# Designing a minibinder for an Enterococcus DUF1149 family protein

Target, a DUF1149 family protein from Enterococcus: MNIERYKPKVNSFHYDAKEEYEEYENSFKIHITPLRISYPAEQDNSSTLGIRLDFNMIFDEFVISGSLGQVNLFKDRRIESQDDLTKEELDELLMPLFLLVKRLTYEVSEIALDEPGVTVQFDQLNQKAMVNEEEGEM

Starting binder: SEEEWKAIFDDDNPDAWAVEVGFDDDGKVKKASAFSGGNARVISDNISEKFVKQIVDITRDFFKSLQ

Computed backbone of the complex, before any changes:
């Protein structure tokens, strides 16, 4: 798999206190946008895709929502339709953004709840500690 | 690269393939909707069922890891 991933962008990120009168719904919206930008896509078999993840995640006392994006370059594949992407390729395109959501949610909730060392585990959408894993920049 | 970000975050981009997945409190898929570009009412006509299923599966697995 020859996918070059560029640095992701946090377009927006929101932490909101829940209001008892409102219904909340966990949702994720994925956009994949073919980009015709003339970067190193001069090869016949290359493609540039923009990946966008919009999220709305409901926890006991707060809501986390926002929008992330990332540009990906397929150096040796043409992606002309949705069916050209394998499940493995889709997984690789989305995983960095999902991990970024997870990291942002942990850091923001720790600060907002004023609970040092608290790890948010999302499997219950309630209060649970989770050890933050180190993420080095390369 | 600003041109790329503008295209990515344009809600009405006609070239975008979009899938929205909603979950209930138990982590089960509650709804899935497919959109083709800037016409959110053109559901699944321009989006393959295989693509939607793959996105739903990936998103469900991630959401379960969050629970």
């Amino acid at each position: 798999m020859n996918i070059e991933r560029y640095k992701p962008k946090v377009n927006s990120f929101h932490y909101d206190a829940k209001e008892e009168y409102e219904e909340y719904e966990n949702s994720f919206k994925i956009h994949i946008t073919p980009l015709r930008i003339s970067y190193p896509a001069e090869q016949d078999n290359s493609s540039t895709l923009g990946i966008r993840l919009d999220f709305n995640m409901i926890f006991d006392e707060f809501v986390i929502s926002g929008s992330l994006g990332q540009v990906n370059l397929f150096k040796d594949r043409r992606i002309e339709s949705q069916d050209d992407l394998t499940k493995e390729e889709l997984d690789e395109l989305l995983m960095p953004l999902f991990l970024l959501v997870k990291r942002l949610t942990y850091e923001v909730s720790e600060i907002a709840l004023d609970e040092p060392g608290v790890t948010v585990q999302f499997d219950q959408l309630n209060q649970k500690a989770m050890v933050n894993e180190e993420e080095g920049e390369m | 690269s600003e041109e790329e970000w503008k295209a990515i975050f344009d809600d009405d981009n006609p070239d975008a393939w979009a899938v929205e997945v909603g979950f209930d409190d138990d982590g089960k898929v509650k709804k899935a909707s497919a959109f083709s570009g800037g016409n959110a009412r053109v559901i699944s006509d321009n989006i393959s069922e295989k693509f939607v299923k793959q996105i739903v599966d990936i998103t469900r697995d991630f959401f379960k890891s969050l629970q």

All structures and binding effects described here are computed, not measured.

## The central strand and its flanking helices

What does the binder mutant Val19→Trp + Gln54→Ser + Ile58→Val do to target engagement?

Result: Engagement is predicted to weaken, so the starting design remains the running best. In the binder's first strand, Trp19 keeps its backbone pairing and adds packing against target Ile30, Ile32 and Gln82. In the second helix, both shortened side chains lose target Leu90, and Val58 also trades Lys87 for Phe98. Thinner helix packing may outweigh what the tryptophan adds.

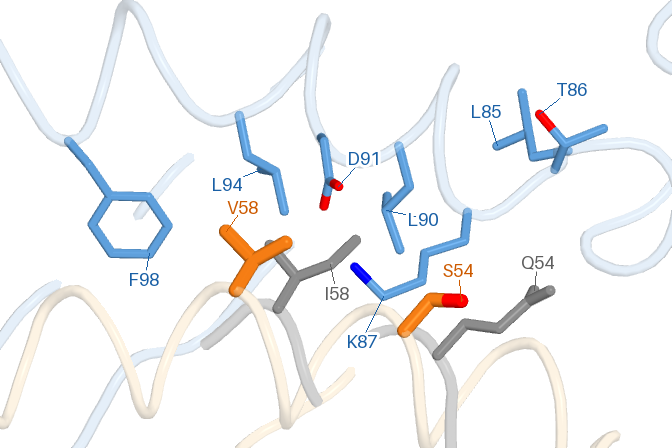
Ile58→Val and Gln54→Ser, with old side chains gray and new ones orange, beside target Lys87, Leu90, Leu94 and Phe98 in blue. Each close-up shows one of several predicted models, with close polar atoms joined by dashes; the text follows the consensus of the predictions, so the two can differ.

Can you tell whether Ala18→Ile + Phe63→Asn damages the interface?

Result: No, predicted binding improves, and this mutant becomes the running best. Ile18, whose branched side chain suits a strand, spans target Lys29 and His31, where alanine reaches only His31. In the second helix, Asn63 stays against target Phe28 and replaces packing on Asn26 with a hydrogen bond, a natural pairing of amides. Either mutation could supply the benefit.

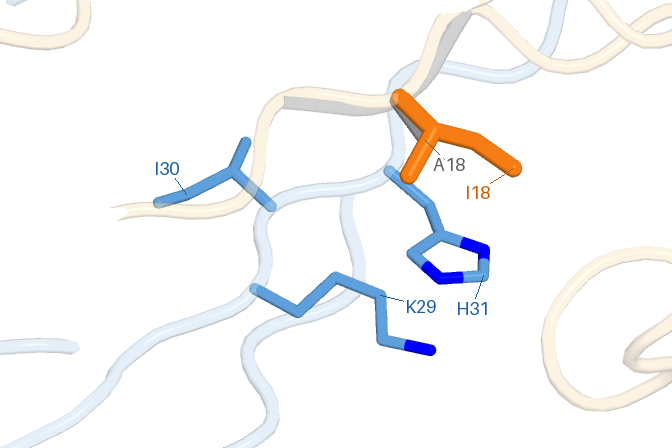
Ala18→Ile beside target Lys29, Ile30 and His31.

Up, down or flat: how does Ser1→Ala + Ile8→Tyr + Ser48→Val affect binding?

Result: Down, in the prediction, and the mutations are dropped. In the first helix, the bulkier Tyr8 leaves target Leu35 and Arg52 for Thr33, Gly69 and Val71, and the binder shifts. Loop residue Val48 loses serine's hydrogen bonds to target Gln82 and Asp83. Both changes are plausible costs, while position 1 makes no lasting contact in either form.

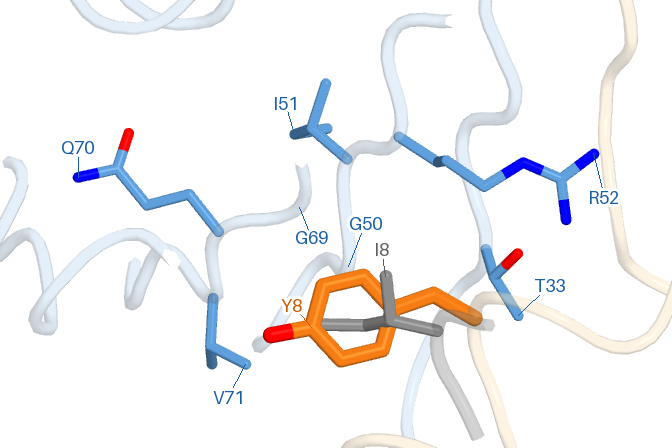
Ile8→Tyr among target Thr33, Gly50, Arg52, Gly69 and Val71.

Say we put Glu4→Ile + Phe9→Ile + Thr59→Val into the binder. Gain, loss or no real change?

Result: A predicted gain, and all three mutations join the running best. Val59 replaces a hydroxyl with a methyl group and sits against target Phe28 and Ile30 instead of Phe28 and Phe98. In the first helix, Ile4 meets target Ile37, whereas glutamate lies against Leu35 and Val71. Removing polar groups from these oily surroundings may help enough to offset Ile9's lost packing on target Arg52, Leu68 and Gly69.

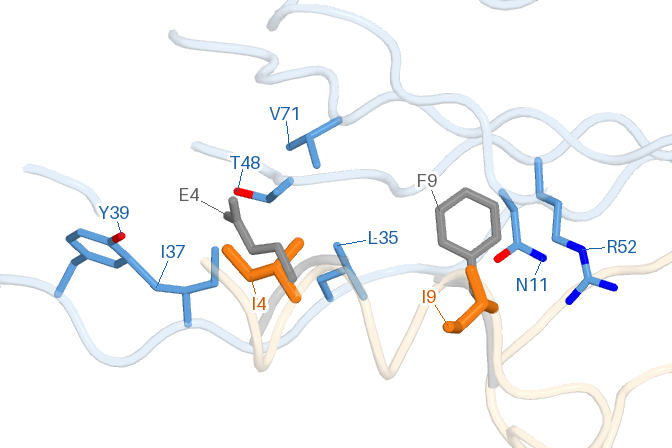
Phe9→Ile and Glu4→Ile near target Asn11, Leu35, Ile37 and Arg52.

What consequence would you predict for Asn46→Arg + Asn63→Asp + Leu66→Tyr?

Result: Weaker engagement is expected, and the running best stands. Loop residue Arg46 gains a backbone hydrogen bond to target Gln82, but the binder shifts and Tyr66 loses leucine's packing on target Met57 and Lys102. Asp63 leaves target Asn26 and Phe28, forming a salt bridge with Lys102 close to the similarly charged Asp123. That repulsion and the displaced helix end may cost more than the new bonds return.

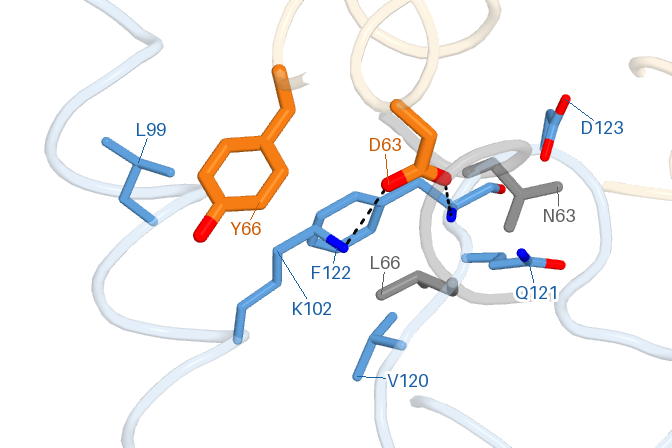
Asn63→Asp and Leu66→Tyr near target Lys102, Gln121, Phe122 and Asp123, with the old binder overlaid on the new pose.

## Around target Arg52 and the paired strands

Would Ile8→Val + Phe51→Trp damage the interface?

Result: No, predicted binding holds about level, and neither mutation is kept. The shorter Val8 only skirts target Gly50 and Arg52, which isoleucine contacts directly. In the second helix, Trp51 retains target Gln82 and Leu90 but loses Ile32. The contacts do not explain why these losses are tolerated.

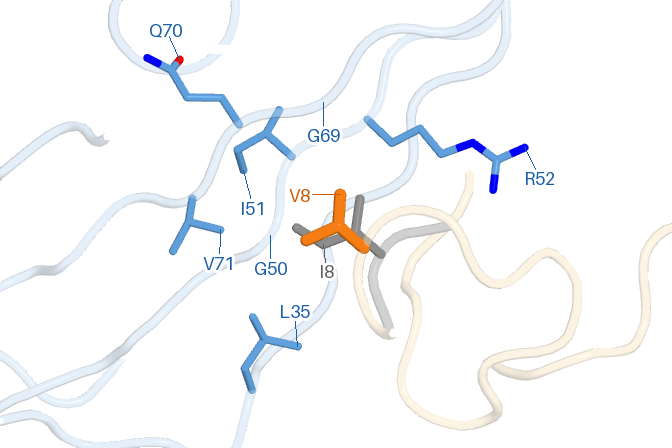
Ile8→Val facing target Leu35, Gly50, Arg52 and Val71.

Does binding go up, go down or stay flat with Asp11→Lys + Phe23→Tyr + Asp61→Asn?

Result: Sharply down, by computation, so the running best is unchanged. Loop residue Asp11 forms a salt bridge with target Arg52, and lysine replaces it with a like charge. Binder Ile8 also loses its hold on that arginine, and binder Lys30 its bridge to target Glu25. Tyr23 keeps its strand pairing and position 61 has no steady contact, making the charge reversal the likeliest cause, though it is not isolated.

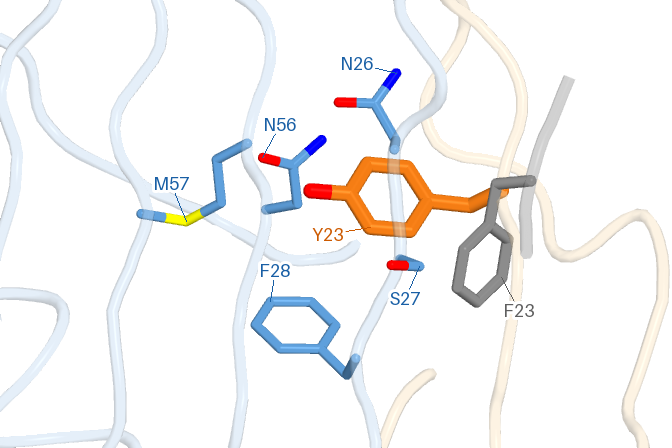
Phe23→Tyr beside target Asn26, Ser27 and Phe28.

Suppose the binder carries Asp11→Gln + Ile55→Tyr + Leu66→His. Gain, loss or no real change?

Result: A large predicted loss, and the mutant is set aside. Neutral Gln11 also forfeits the salt bridge to target Arg52. Tyr55 keeps target Ile30 but exchanges Leu90 for Leu94, while His66 leaves Met57 for Met95 and Leu99. The binder moves, and its Val59 loses target Phe28. The missing charge pair and a disturbed second helix may both contribute.

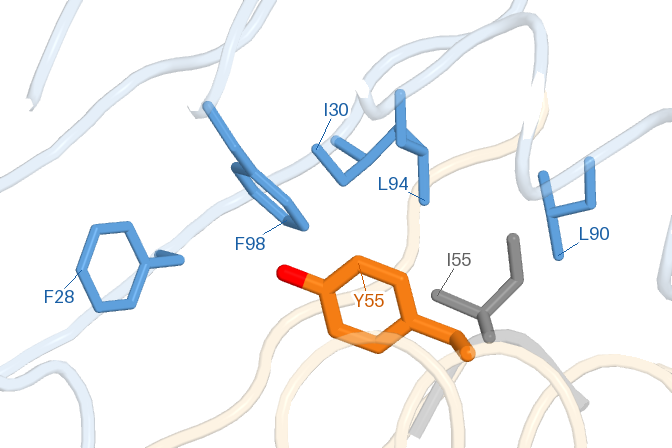
Ile55→Tyr among target Phe28, Ile30, Leu90 and Leu94, with the old binder overlaid on the new pose.

How should Ala7→Gly + Asp10→Glu + Val21→Phe affect target engagement?

Result: Modelled engagement is much weaker, and nothing carries forward. Phe21 adds packing on target Phe28, but nearby binder Phe23 loses its backbone-to-backbone pairing with target Asn26. Glu10 gains a backbone hydrogen bond to target Arg52 as binder Ile8 loses one. The new ring may distort the strand pairing, and glycine may loosen the first helix.

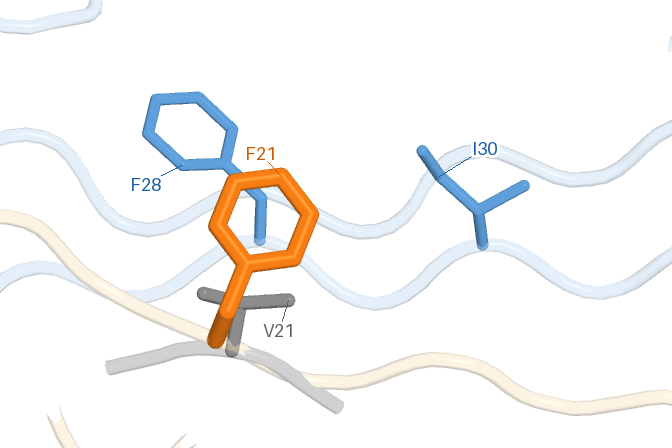
Val21→Phe beside target Phe28 and Ile30.

Can you tell whether Asn13→Ser + Ile47→Asp + Ser65→Asn harms the interface?

Result: Yes, binding is predicted to suffer, and the running best stays. Near the end of the second helix, Asn65 loses serine's hydrogen bond to target Lys102. Asp47 gives up a faint contact with target Gln82, and its loop neighbour Ser48 loses the bond to target Asp83, perhaps because the two aspartates repel. Position 13 grazes target Thr33 either way, so the lost hydrogen bonds are the likelier explanation.

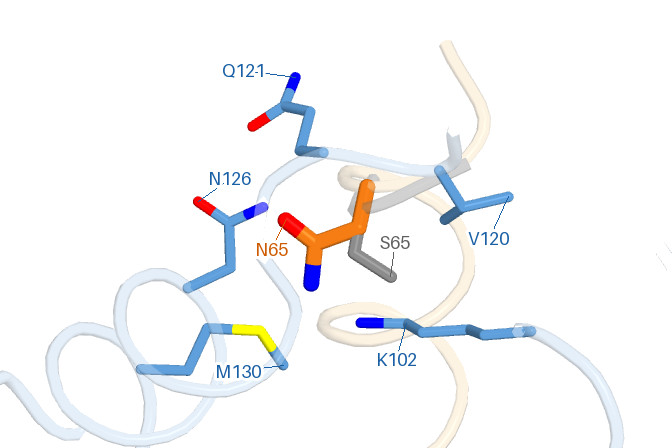
Ser65→Asn near target Lys102, Val120, Gln121 and Met130.

Up, down or flat: where does Ile4→Met + Val21→Lys take binding?

Result: Far down, in the model, and both mutations are discarded. Met4 exchanges target Ile37 for Leu35, Thr48 and Val71, while Lys21 retains the backbone pairing with target Phe28. These contacts do not account for the drop. One possibility is that a charged lysine fits poorly where valine supports the strand.

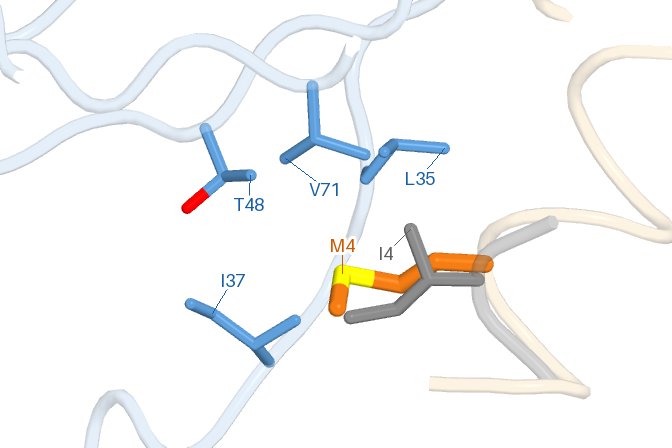
Ile4→Met among target Leu35, Ile37, Thr48 and Val71.

## The second helix and its neighbours

Say we introduce Glu20→Trp + Ile47→His + Ile58→Tyr. Gain, loss or no real change?

Result: No real change is predicted, so the running best remains. Trp20 adds target Ser27 to its Lys29 contact, and His47 hydrogen-bonds to target Gln82. Tyr58 reaches target Leu94, Met95 and Phe122 but leaves Lys87 and Leu90. Binder Val59 also loses target Ile30, and Ser65 its bond to target Lys102, so gains and losses may cancel.

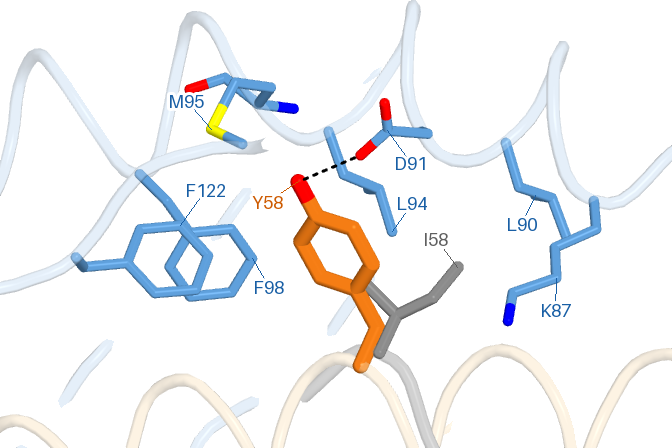
Ile58→Tyr near target Asp91, Leu94, Met95, Phe98 and Phe122.

What would you predict for engagement with Asp57→Ala + Ile58→Leu?

Result: Computed engagement is about the same, and the mutant is not adopted. Ala57 removes only a glancing contact with target Lys87. Leu58 keeps target Leu90 and Asp91 and picks up Leu94 in place of Lys87 and Phe98. This largely hydrophobic patch seems to accept either isomer.

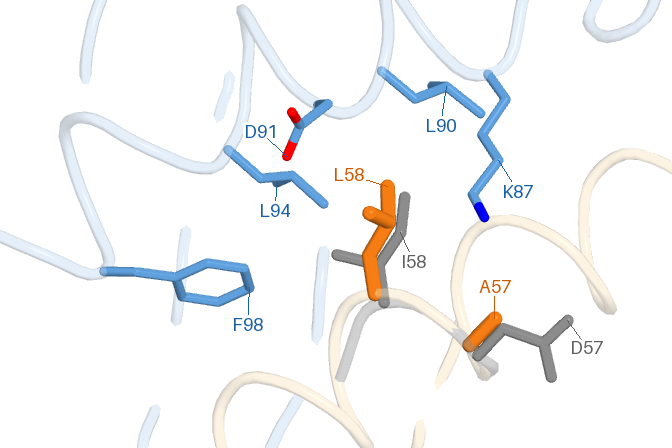
Ile58→Leu and Asp57→Ala beside target Lys87, Leu90, Asp91 and Leu94.

Does Phe23→Asp + Asp61→Phe damage the interface?

Result: Yes, predicted binding falls, and neither mutation is retained. Asp23 keeps its strand pairing and adds hydrogen bonds to target Asn26, but loses the aromatic packing on Phe28. Binder Asn63 meanwhile loses its own bond to Asn26. The new contact between Phe61 and target Met95 apparently does not compensate.

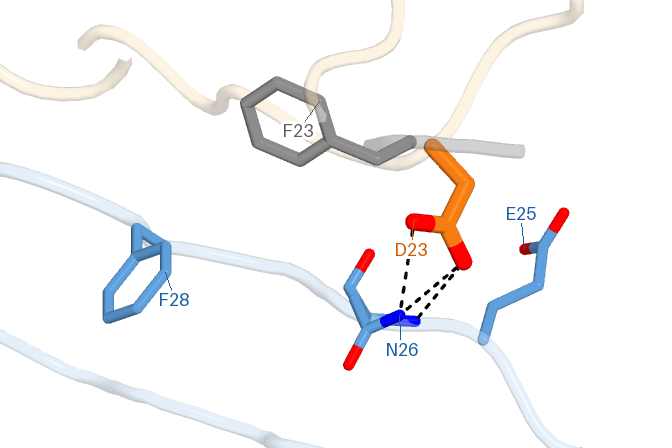
Phe23→Asp beside target Glu25, Asn26 and Phe28.

Is binding up, down or flat with Ile47→Val + Lys53→Glu?

Result: Flat, as modelled, leaving the running best in place. Valine brushes target Gln82 just as isoleucine does, and helix position 53 has no stable target contact with either charge. A salt bridge appears between binder Asp57 and target Lys87 without evident benefit.

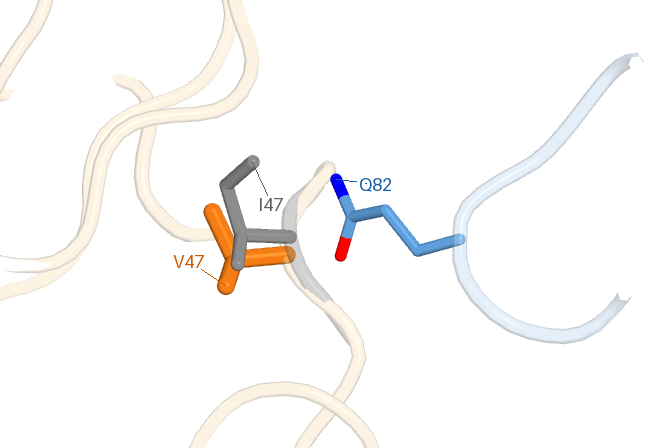
Ile47→Val near target Gln82.

## The first helix and the binder's sheet

Suppose we make Ile9→Val + Gly22→Ala. Gain, loss or no real change?

Result: No real change is expected, and the mutations are left behind. Val9 preserves isoleucine's packing on target Asn11 and its backbone hydrogen bond to Arg52. Ala22, like glycine, only skims target Asn26 and Ser27. Neither methyl group appears to matter much here.

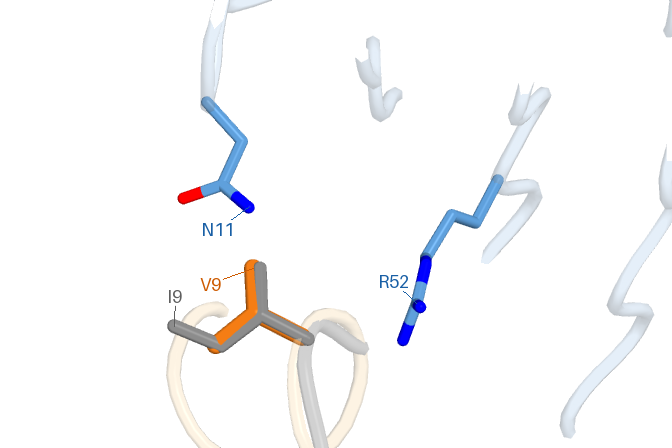
Ile9→Val beside target Asn11 and Arg52.

What is the consequence of Ile9→Phe + Ser33→Asn for target engagement?

Result: Stronger engagement is predicted, and this mutant becomes the running best. The restored Phe9 keeps isoleucine's contacts and adds packing on target Lys9, Arg52, Ser67, Leu68 and Gly69. Binder Trp5 also regains target Gln70 and Val71. A flat ring plausibly suits the sheet surface left open by Gly69. Position 33, in the second strand, has no steady target contact, although an indirect contribution cannot be excluded.

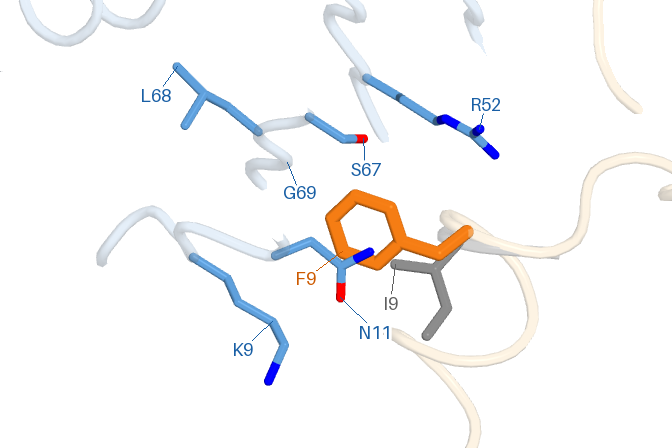
Ile9→Phe among target Lys9, Asn11, Arg52, Ser67, Leu68 and Gly69.

## The whole interface

The best design overall carries Glu4→Ile + Ala18→Ile + Ser33→Asn + Thr59→Val + Phe63→Asn and is predicted to bind far better than the starting design.

Final binder: SEEIWKAIFDDDNPDAWIVEVGFDDDGKVKKANAFSGGNARVISDNISEKFVKQIVDIVRDFNKSLQ

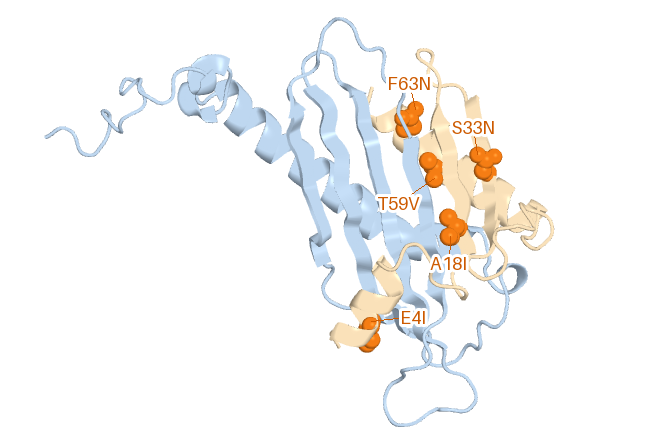
The final complex, with the target pale blue, the binder pale orange and side chains that differ from the start as orange spheres.

The predictions favor a binder strand, positions 17 to 23, paired with the target backbone from Asn26 to Ile32. It has aromatic ends in Trp17 and Phe23, a branched Ile18 over target Lys29 and His31, and compact valines at 19 and 21.

On one side, they favor hydrophobic Ile4 and Ile8, aromatic Trp5 and Phe9 against the target sheet, and an acidic Asp11 opposite target Arg52. On the other, binder Phe51, Ile55, Ile58, Val59, Phe62 and Leu66 cover the hydrophobic surface around target Phe28, Ile30, Met57, Leu90 and Phe98. Small polar Ser48, Asn63 and Ser65 supply hydrogen bonds to target Asp83, Asn26 and Lys102, respectively.

Because every mutant combines mutations, the things to avoid are inferences: removing the negative charge at binder position 11, adding bulk or charge at 21, losing the ring at 23, placing tyrosine at 8, 55 or 66, and replacing the serines at 48 and 65. Extra contacts bring little predicted benefit when they displace existing ones.